The target is a DUF1553 domain-containing protein.

Target sequence: MTAASATRGSNELLFSEILTKVNNAKDKAKKIAVLKQYDHPSLRMIIKGSFDPSIEWDLPEGTPPYMANEAPAGTEHTILKNDAKRLWHFIKGADKNTTKTQKETLFIQMLEGLHQDEAQLILDAKNKKLHRVYKGLSESVVKEAFGWNDLFVKVEQK

Starting minibinder: DDDEEEEEELEEELEEVLEKFRKRRKKENKKIDEVIDELFEAQANGKKDKKAERLFLELSQLRKEYRQRDRPVFPKIRRLEKELEEVRERRRQ

Predicted complex (target, then binder):
Amino acid sequence: MTAASATRGSNELLFSEILTKVNNAKDKAKKIAVLKQYDHPSLRMIIKGSFDPSIEWDLPEGTPPYMANEAPAGTEHTILKNDAKRLWHFIKGADKNTTKTQKETLFIQMLEGLHQDEAQLILDAKNKKLHRVYKGLSESVVKEAFGWNDLFVKVEQK
Amino acid sequence: DDDEEEEEELEEELEEVLEKFRKRRKKENKKIDEVIDELFEAQANGKKDKKAERLFLELSQLRKEYRQRDRPVFPKIRRLEKELEEVRERRRQ
């Protein structure tokens, strides 16, 4: 965790580092507090993509053949916070202009630019397995932290 | 004090290597980002298959080139980090 802080500044954490903090937090209340402290639209979108069964990824199941980026933390080509703007292209029904083969190639290119931990994070989200890797990141924790109902939609007070 | 001086020298060398690498990586990331955006724009506007094919080939070539540039740098960073940890451990004793 500190290596990424040393190279990008102490206040910018990778999404994988944030979820590790959630996983390692002592109890449910503290896990929720971490998610609220580091709340970001991109992080919410990725977590929703893993937990919301109505979201289907338009990519093959499993792990594609990608070459893991061995760059030290903070020296990677890109981070998930920035790449999240493109994730909608990989959701079934969202991008009708890009073929499935092209989507897979672009997804692999994204994985190869990320730090290994972030590449694994988005793979686990795509395969609906974030809760298995970050066991403290349960459905109840994420729904309470983000104010989501059982359909993973934020409930607004009027 | 000899360990203090060695630690300071290693920290300076590591910082210099990382800063140089970070500047190069920023340019590389920008280029990859531009090509990916151009590819998605071409698809959204119904561009010809040849343009999309060219952009995919460019992405592959750029990624390969940048990975080759990484090969000598990563071992250097790892070595400096190991040496620095060894000095810091000696100073703790």
């Amino acid at each position: 965790m500190t290596a990424a802080s040393a190279t990008r500044g102490s206040n910018e954490l990778l999404f994988s580092e944030i979820l590790t903090k959630v996983n390692n937090a002592k109890d449910k209340a503290k896990k929720i507090a971490v998610l609220k402290q580091y709340d970001h639209p991109s992080l919410r979108m990725i977590i929703k993509g893993s937990f919301d069964p109505s979201i289907e990824w338009d990519l093959p199941e499993g792990t594609p053949p990608y070459m893991a980026n061995e760059a030290p933390a903070g020296t990677e080509h890109t981070i998930l916070k920035n790449d999240a703007k493109r994730l909608w292209h990989f959701i079934k029904g969202a991008d009708k202009n890009t073929t499935k083969t092209q989507k897979e190639t672009l997804f692999i290119q994204m994985l190869e630019g990320l730090h290994q931990d972030e590449a694994q994070l988005i793979l686990d989200a795509k395969n609906k397995k974030l809760h298995r890797v970050y066991k403290g990141l349960s459905e109840s924790v994420v729904k309470e932290a983000f104010g989501w109902n059982d359909l993973f939609v934020k409930v607004e007070q009027k | 004090d000899d360990d203090e001086e060695e630690e300071e020298e290693l920290e300076e060398e590591l910082e210099e290597v990382l800063e140089k690498f970070r500047k190069r990586r920023k340019k590389e990331n920008k280029k990859i980002d531009e090509v990916i955006d151009e590819l998605f724009e071409a698809q959204a506007n119904g561009k010809k298959d040849k343009k999309a094919e060219r952009l995919f080939l460019e992405l592959s070539q750029l990624r390969k080139e940048y990975r080759q540039r990484d090969r000598p740098v990563f071992p250097k960073i790892r070595r400096l980090e190991k040496e620095l940890e060894e000095v810091r451990e000696r100073r703790r004793q």

All structures and effects on binding described here are a prediction model's presumably reasonable guesses, and none has been measured.

What happens with N29D, given that the binder's N29 rests against target H77 and hydrogen-bonds to the backbone of E76 and H77? The variant is expected to be a weaker binder, with no reliable pose. Aspartate probably cannot replace the amide as a hydrogen-bond donor. The starting design remains the template, the best design so far, on which each step builds.

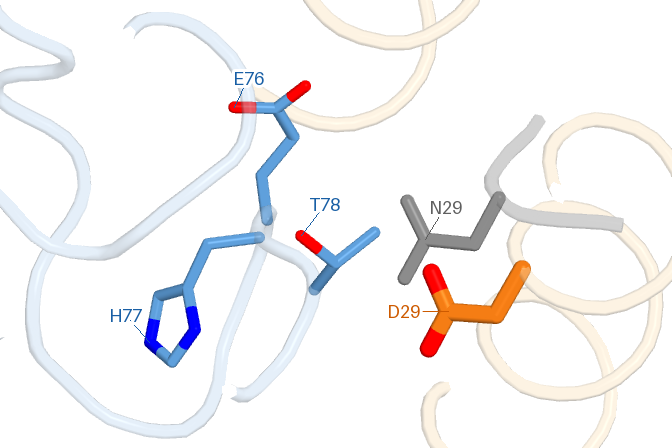
N29D beside target E76, H77 and T78, with the old side chain gray, the new one orange and target residues blue. The close-ups each come from a single predicted structure, whose polar contacts are dashed; the text counts only contacts that most of the models share.

How about E28N/F40D/F56I? Binder E28 only grazes target H77, while F40 lies against target H89 and L106, and F56 against target Q102, T105 and L106. The combination is computed to be strongly unfavorable, and its placement is uncertain. Losing the rings around L106 is a plausible cause, though no substitution is tested alone.

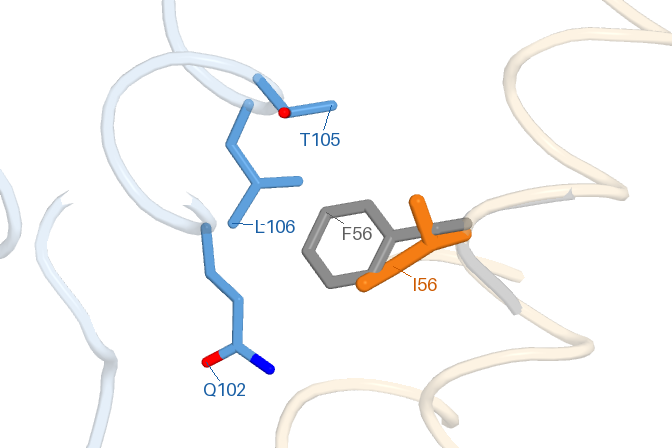
F56I near target Q102, T105 and L106, with the variant laid onto the template's pose.

Binder F74 covers the target loop at E70, A71 and P72, so what does F74D do? It is expected to give a weaker binder. No dependable pose emerges, perhaps because a small acid covers proline poorly and may repel target E70.

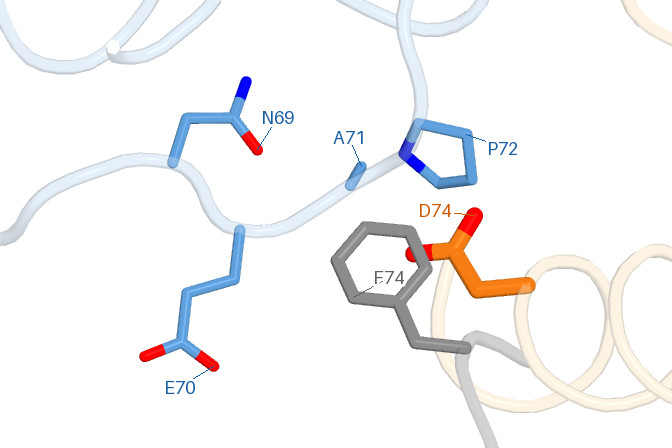
F74D beside target N69, E70, A71 and P72.

What of D37Y, at a binder aspartate that forms a salt bridge with target R86? This step is computed to be unfavorable. The binder cannot be placed confidently, and the likely cost is the charge pairing, which tyrosine cannot supply.

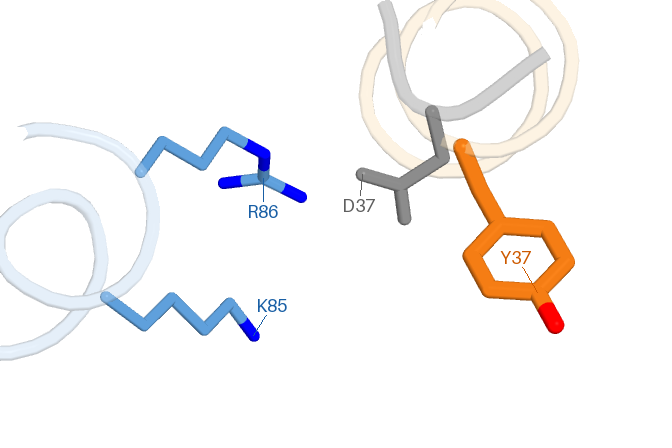
D37Y beside target K85 and R86.

Suppose we make A52V/R67L/F74R, where binder A52 brushes target Q102, R67 leans on target M67, and F74 covers target E70 through P72? The result is expected to be a weaker binder. Without a trustworthy pose, contacts cannot tell us which substitution is responsible.

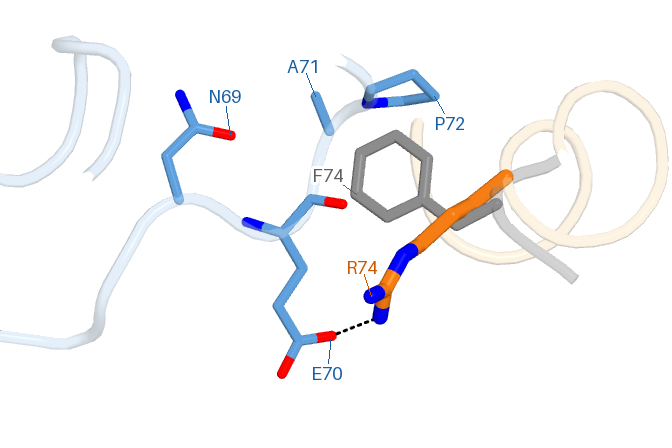
F74R beside target N69, E70, A71 and P72.

What follows from I36L, in the binder's first helix, where isoleucine sits against target R86? This variant is expected to be a much stronger binder and becomes the template. Leucine still meets R86. Binder S60 gains a hydrogen bond to target Q109, and binder D33 is no longer close to the like charge of target D83, although binder L59 loses its packing on Q109 and R63 its bond to that residue's backbone. Leucine's different branching may let the helices settle more comfortably.

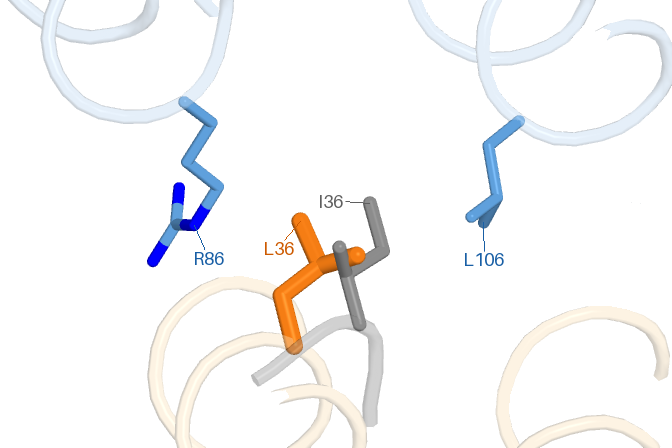
I36L beside target R86 and L106.

Binder L59 now only skims target L106 and Q109, so how does L59F fare? It is computed to be unfavorable. The ring does rest on both residues, but binder R63 loses its hydrogen bond and packing with Q109, suggesting that the added bulk displaces a useful neighbor.

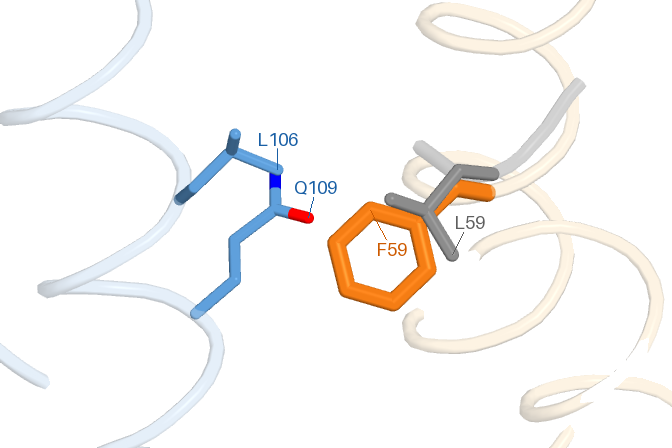
L59F beside target L106 and Q109.

And F74H, replacing the binder's phenyl ring over target E70, A71 and P72? The substitution is computed to be favorable and joins the template. Histidine contacts target A71, P72 and T75 and hydrogen-bonds to T75, while binder R78 comes to lie on P72. Given the variants with aspartate and arginine here, this loop seems to suit a flat ring, especially a polar one.

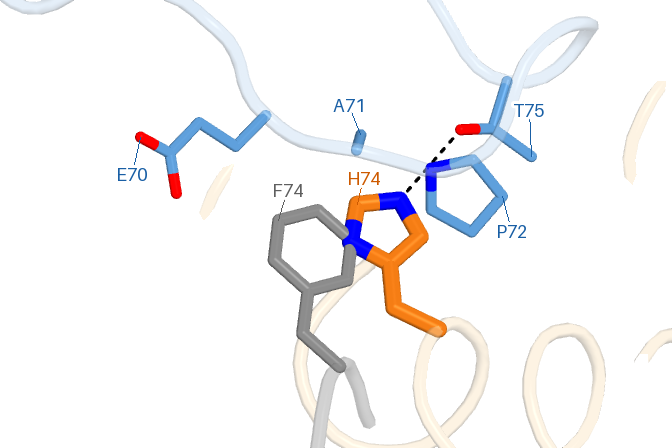
F74H beside target E70, A71, P72 and T75.

What should we expect of Q43N/D49P/E81Q? Binder Q43 hydrogen-bonds to target Q102, D49 has no lasting target contact, and E81 just brushes target T7, P72 and A73. The variant is expected to be a stronger binder, and all three substitutions enter the template. N43 rests on target N97 and bonds to T98 and Q102, Q81 bonds to the backbone of target A73, and P49 stays out of contact. Binder L59 regains target Q109, while H74 lets go of target T75. The new polar contacts may explain the gain, but the credit cannot be divided.

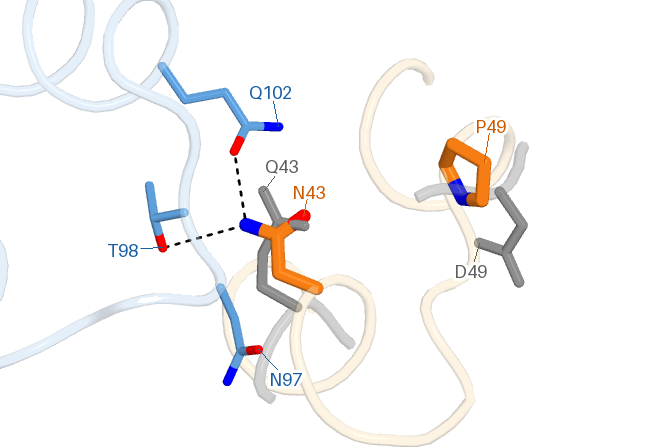
Q43N and D49P, shown with target N97, T98 and Q102.

Binder R63 both lies against target Q109 and hydrogen-bonds to it, so what does R63Y bring? The change is computed to be unfavorable. Tyrosine keeps the packing without the bond, and binder L59 slips off Q109, though R22 gains a bond to the backbone of target R8. Arginine's flexible donor group probably suits this glutamine better.

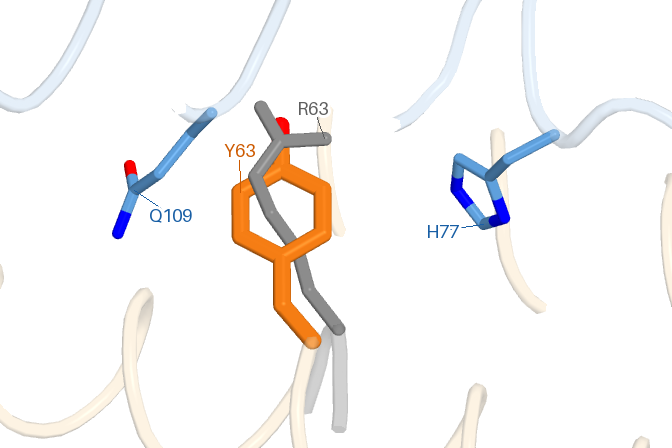
R63Y beside target H77 and Q109.

What about D70N, where the binder's aspartate hydrogen-bonds to target H77? It is expected to make a weaker binder. Asparagine holds no steady contact, and hydrogen bonds also vanish from binder R25 to the target T75 backbone and from binder R63 to target Q109. The negative charge may help organize this polar network.

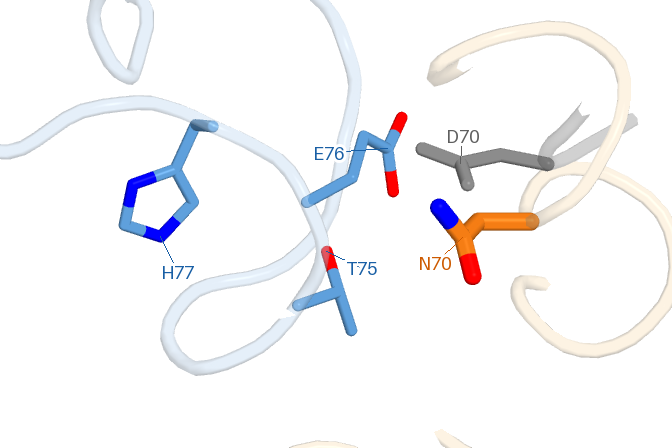
D70N beside target T75, E76 and H77.

How does F21H/R63Y/L84I turn out, with binder F21 resting on target T75, R63 bonded to target Q109, and L84 lacking a steady partner? Together they are computed to be unfavorable. H21 stays on T75 and bonds to its backbone, I84 remains unengaged, and binder L18 and R22 pick up contacts around target A6 and T7. However, Y63 lacks the bond to Q109, and binder Q81 loses target A73. R63Y was unfavorable alone and may be explanation enough.

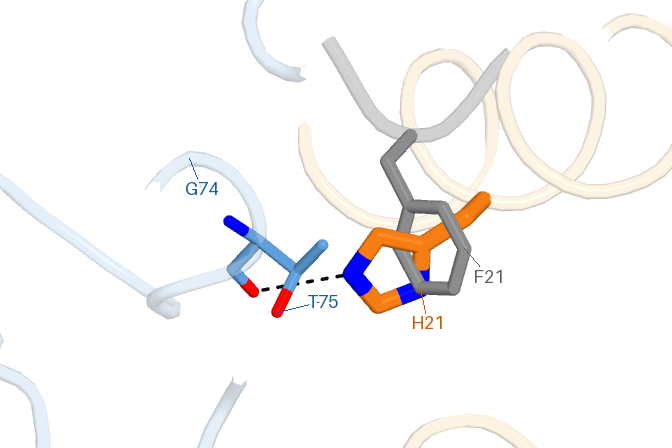
F21H beside target G74 and T75.

What comes of R25M/L39V/R67Q? Binder R25 hydrogen-bonds to target H77 and the backbone of T75 and E76, L39 sits on target L106, and R67 lies against H77. The variant is expected to be a much weaker binder. It adopts a different pose, in which M25 has no steady partner, V39 grazes target R132 and Q67 bonds to target Y66. Losing R25's hold on the loop could contribute, as could either other substitution.

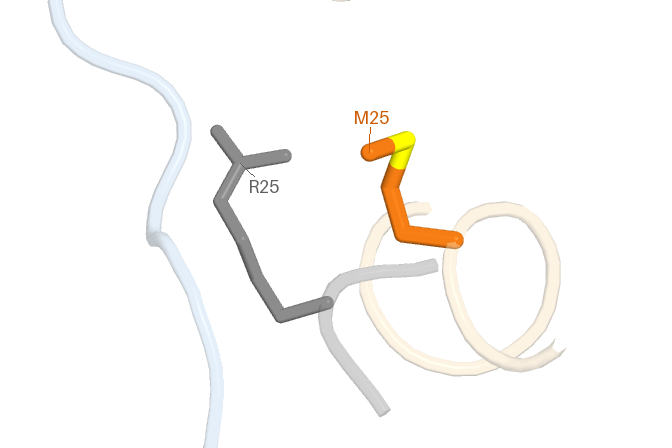
R25M, with the template laid onto the variant's pose and no target residue near enough to draw.

Binder L18 rests on target G74, so what is the effect of L18E? It is computed to be unfavorable. Glutamate bonds to target T7, binder R25 forms a salt bridge with target E76, and binder I77 meets target T75. In exchange, R25 and Q81 lose their bonds to the target backbone at T75 and A73, and L59 leaves target Q109. The new contacts apparently do not repay the losses.

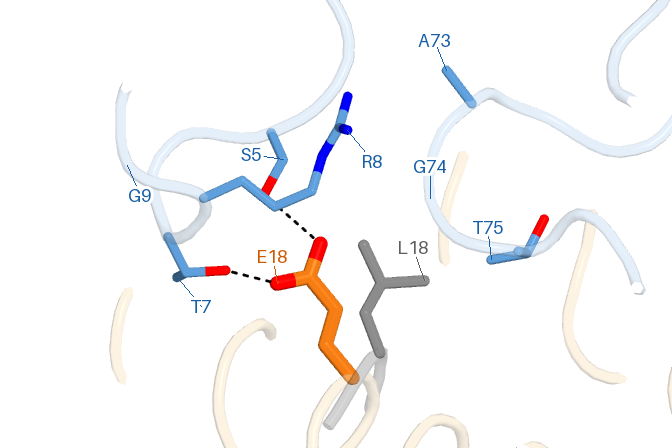
L18E beside target T7, R8, G74 and T75.

What if L39D replaces the binder leucine lying on target L106? This is expected to be a much weaker binder. Aspartate finds no stable contact and the pose shifts, breaking bonds from binder D33 and D37 to target R86 and from binder R25 to the target T75 backbone. A charge is probably poorly tolerated against this hydrophobic spot.

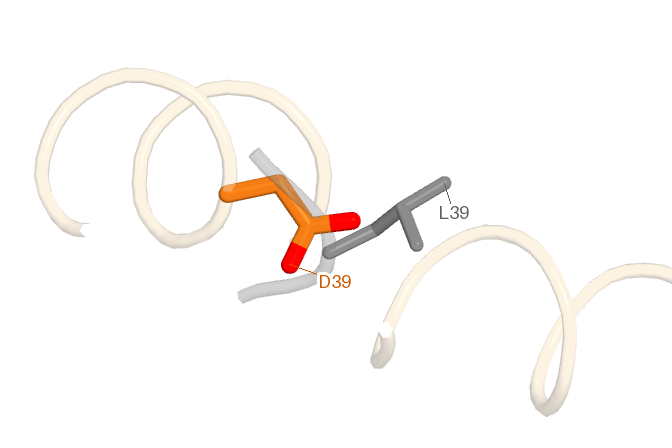
L39D, with the template laid onto the variant's pose and no target residue near enough to draw.

How does F21V fare, at the binder ring that rests on target T75? It is computed to be about neutral, so the template keeps F21. Valine still touches T75, and binder R71 gains a salt bridge with target E70 as binder D70 loses its bond to target H77. An aromatic ring seems dispensable here.

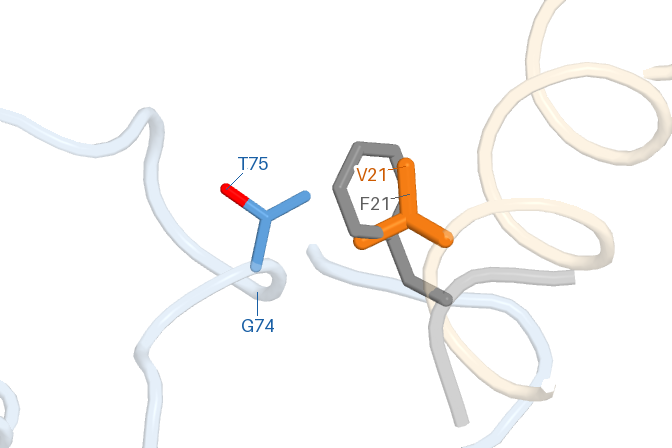
F21V beside target G74 and T75.

And N43S, where the binder's asparagine lies on target N97 and bonds to T98 and Q102? The substitution is computed to be strongly unfavorable. Serine scarcely reaches N97 and T98. Binder L59 and Q81 also lose their contacts, although L18 and R22 gain some around target A6 and T7. Serine is probably too short to reach Q102, as both glutamine and asparagine do.

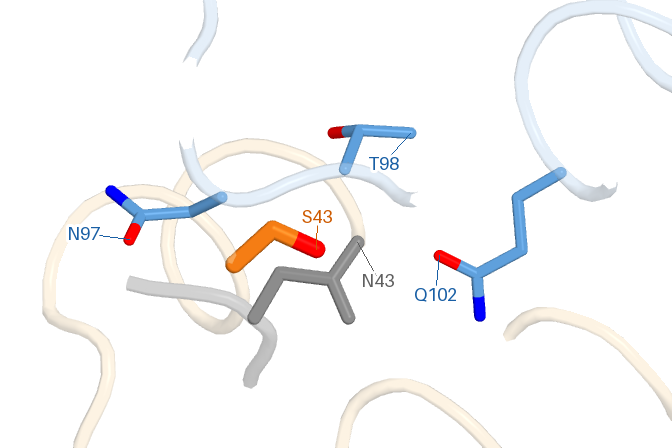
N43S beside target N97, T98 and Q102.

The best design overall carries I36L/Q43N/D49P/F74H/E81Q. It is expected to be a much stronger binder than the starting design, and its interface is predicted with confidence.

Final sequence: DDDEEEEEELEEELEEVLEKFRKRRKKENKKIDEVLDELFEANANGKKPKKAERLFLELSQLRKEYRQRDRPVHPKIRRLQKELEEVRERRRQ

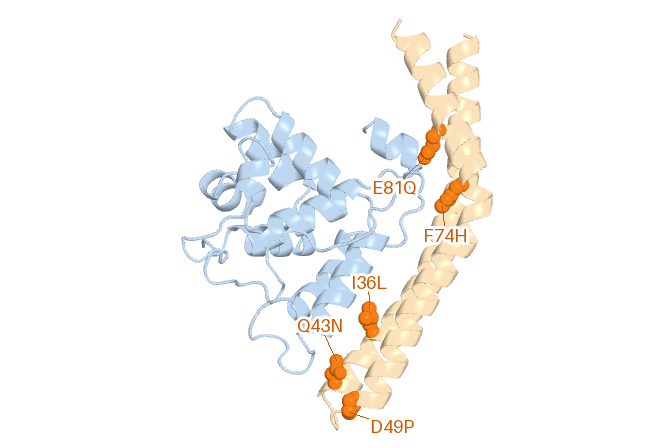
The final complex, with the target pale blue, the binder pale orange and side chains that differ from the start as orange spheres.

What, then, does this target want from a binder? Against its helices, the predictions favor hydrophobic side chains: leucine at binder position 36 on target R86, the clearest single gain, and L39 on target L106. Binder F40 and F56 also surround L106, though they were only changed together. Nearby, the predictions favor an acid at 37 for target R86, arginine at 63 for target Q109, and an amide at 43 for target Q102, with asparagine also reaching T98.

Along the target loop from E70 to H77, they favor well-matched polar groups: N29 and D70, histidine's ring at 74, and probably R25 and Q81. Position 18 does better with leucine than glutamate, while 21 accepts phenylalanine or valine. The predictions argue against acids at 18, 29, 39 or 74, aromatic rings at 37, 59 or 63, asparagine at 70 and serine at 43.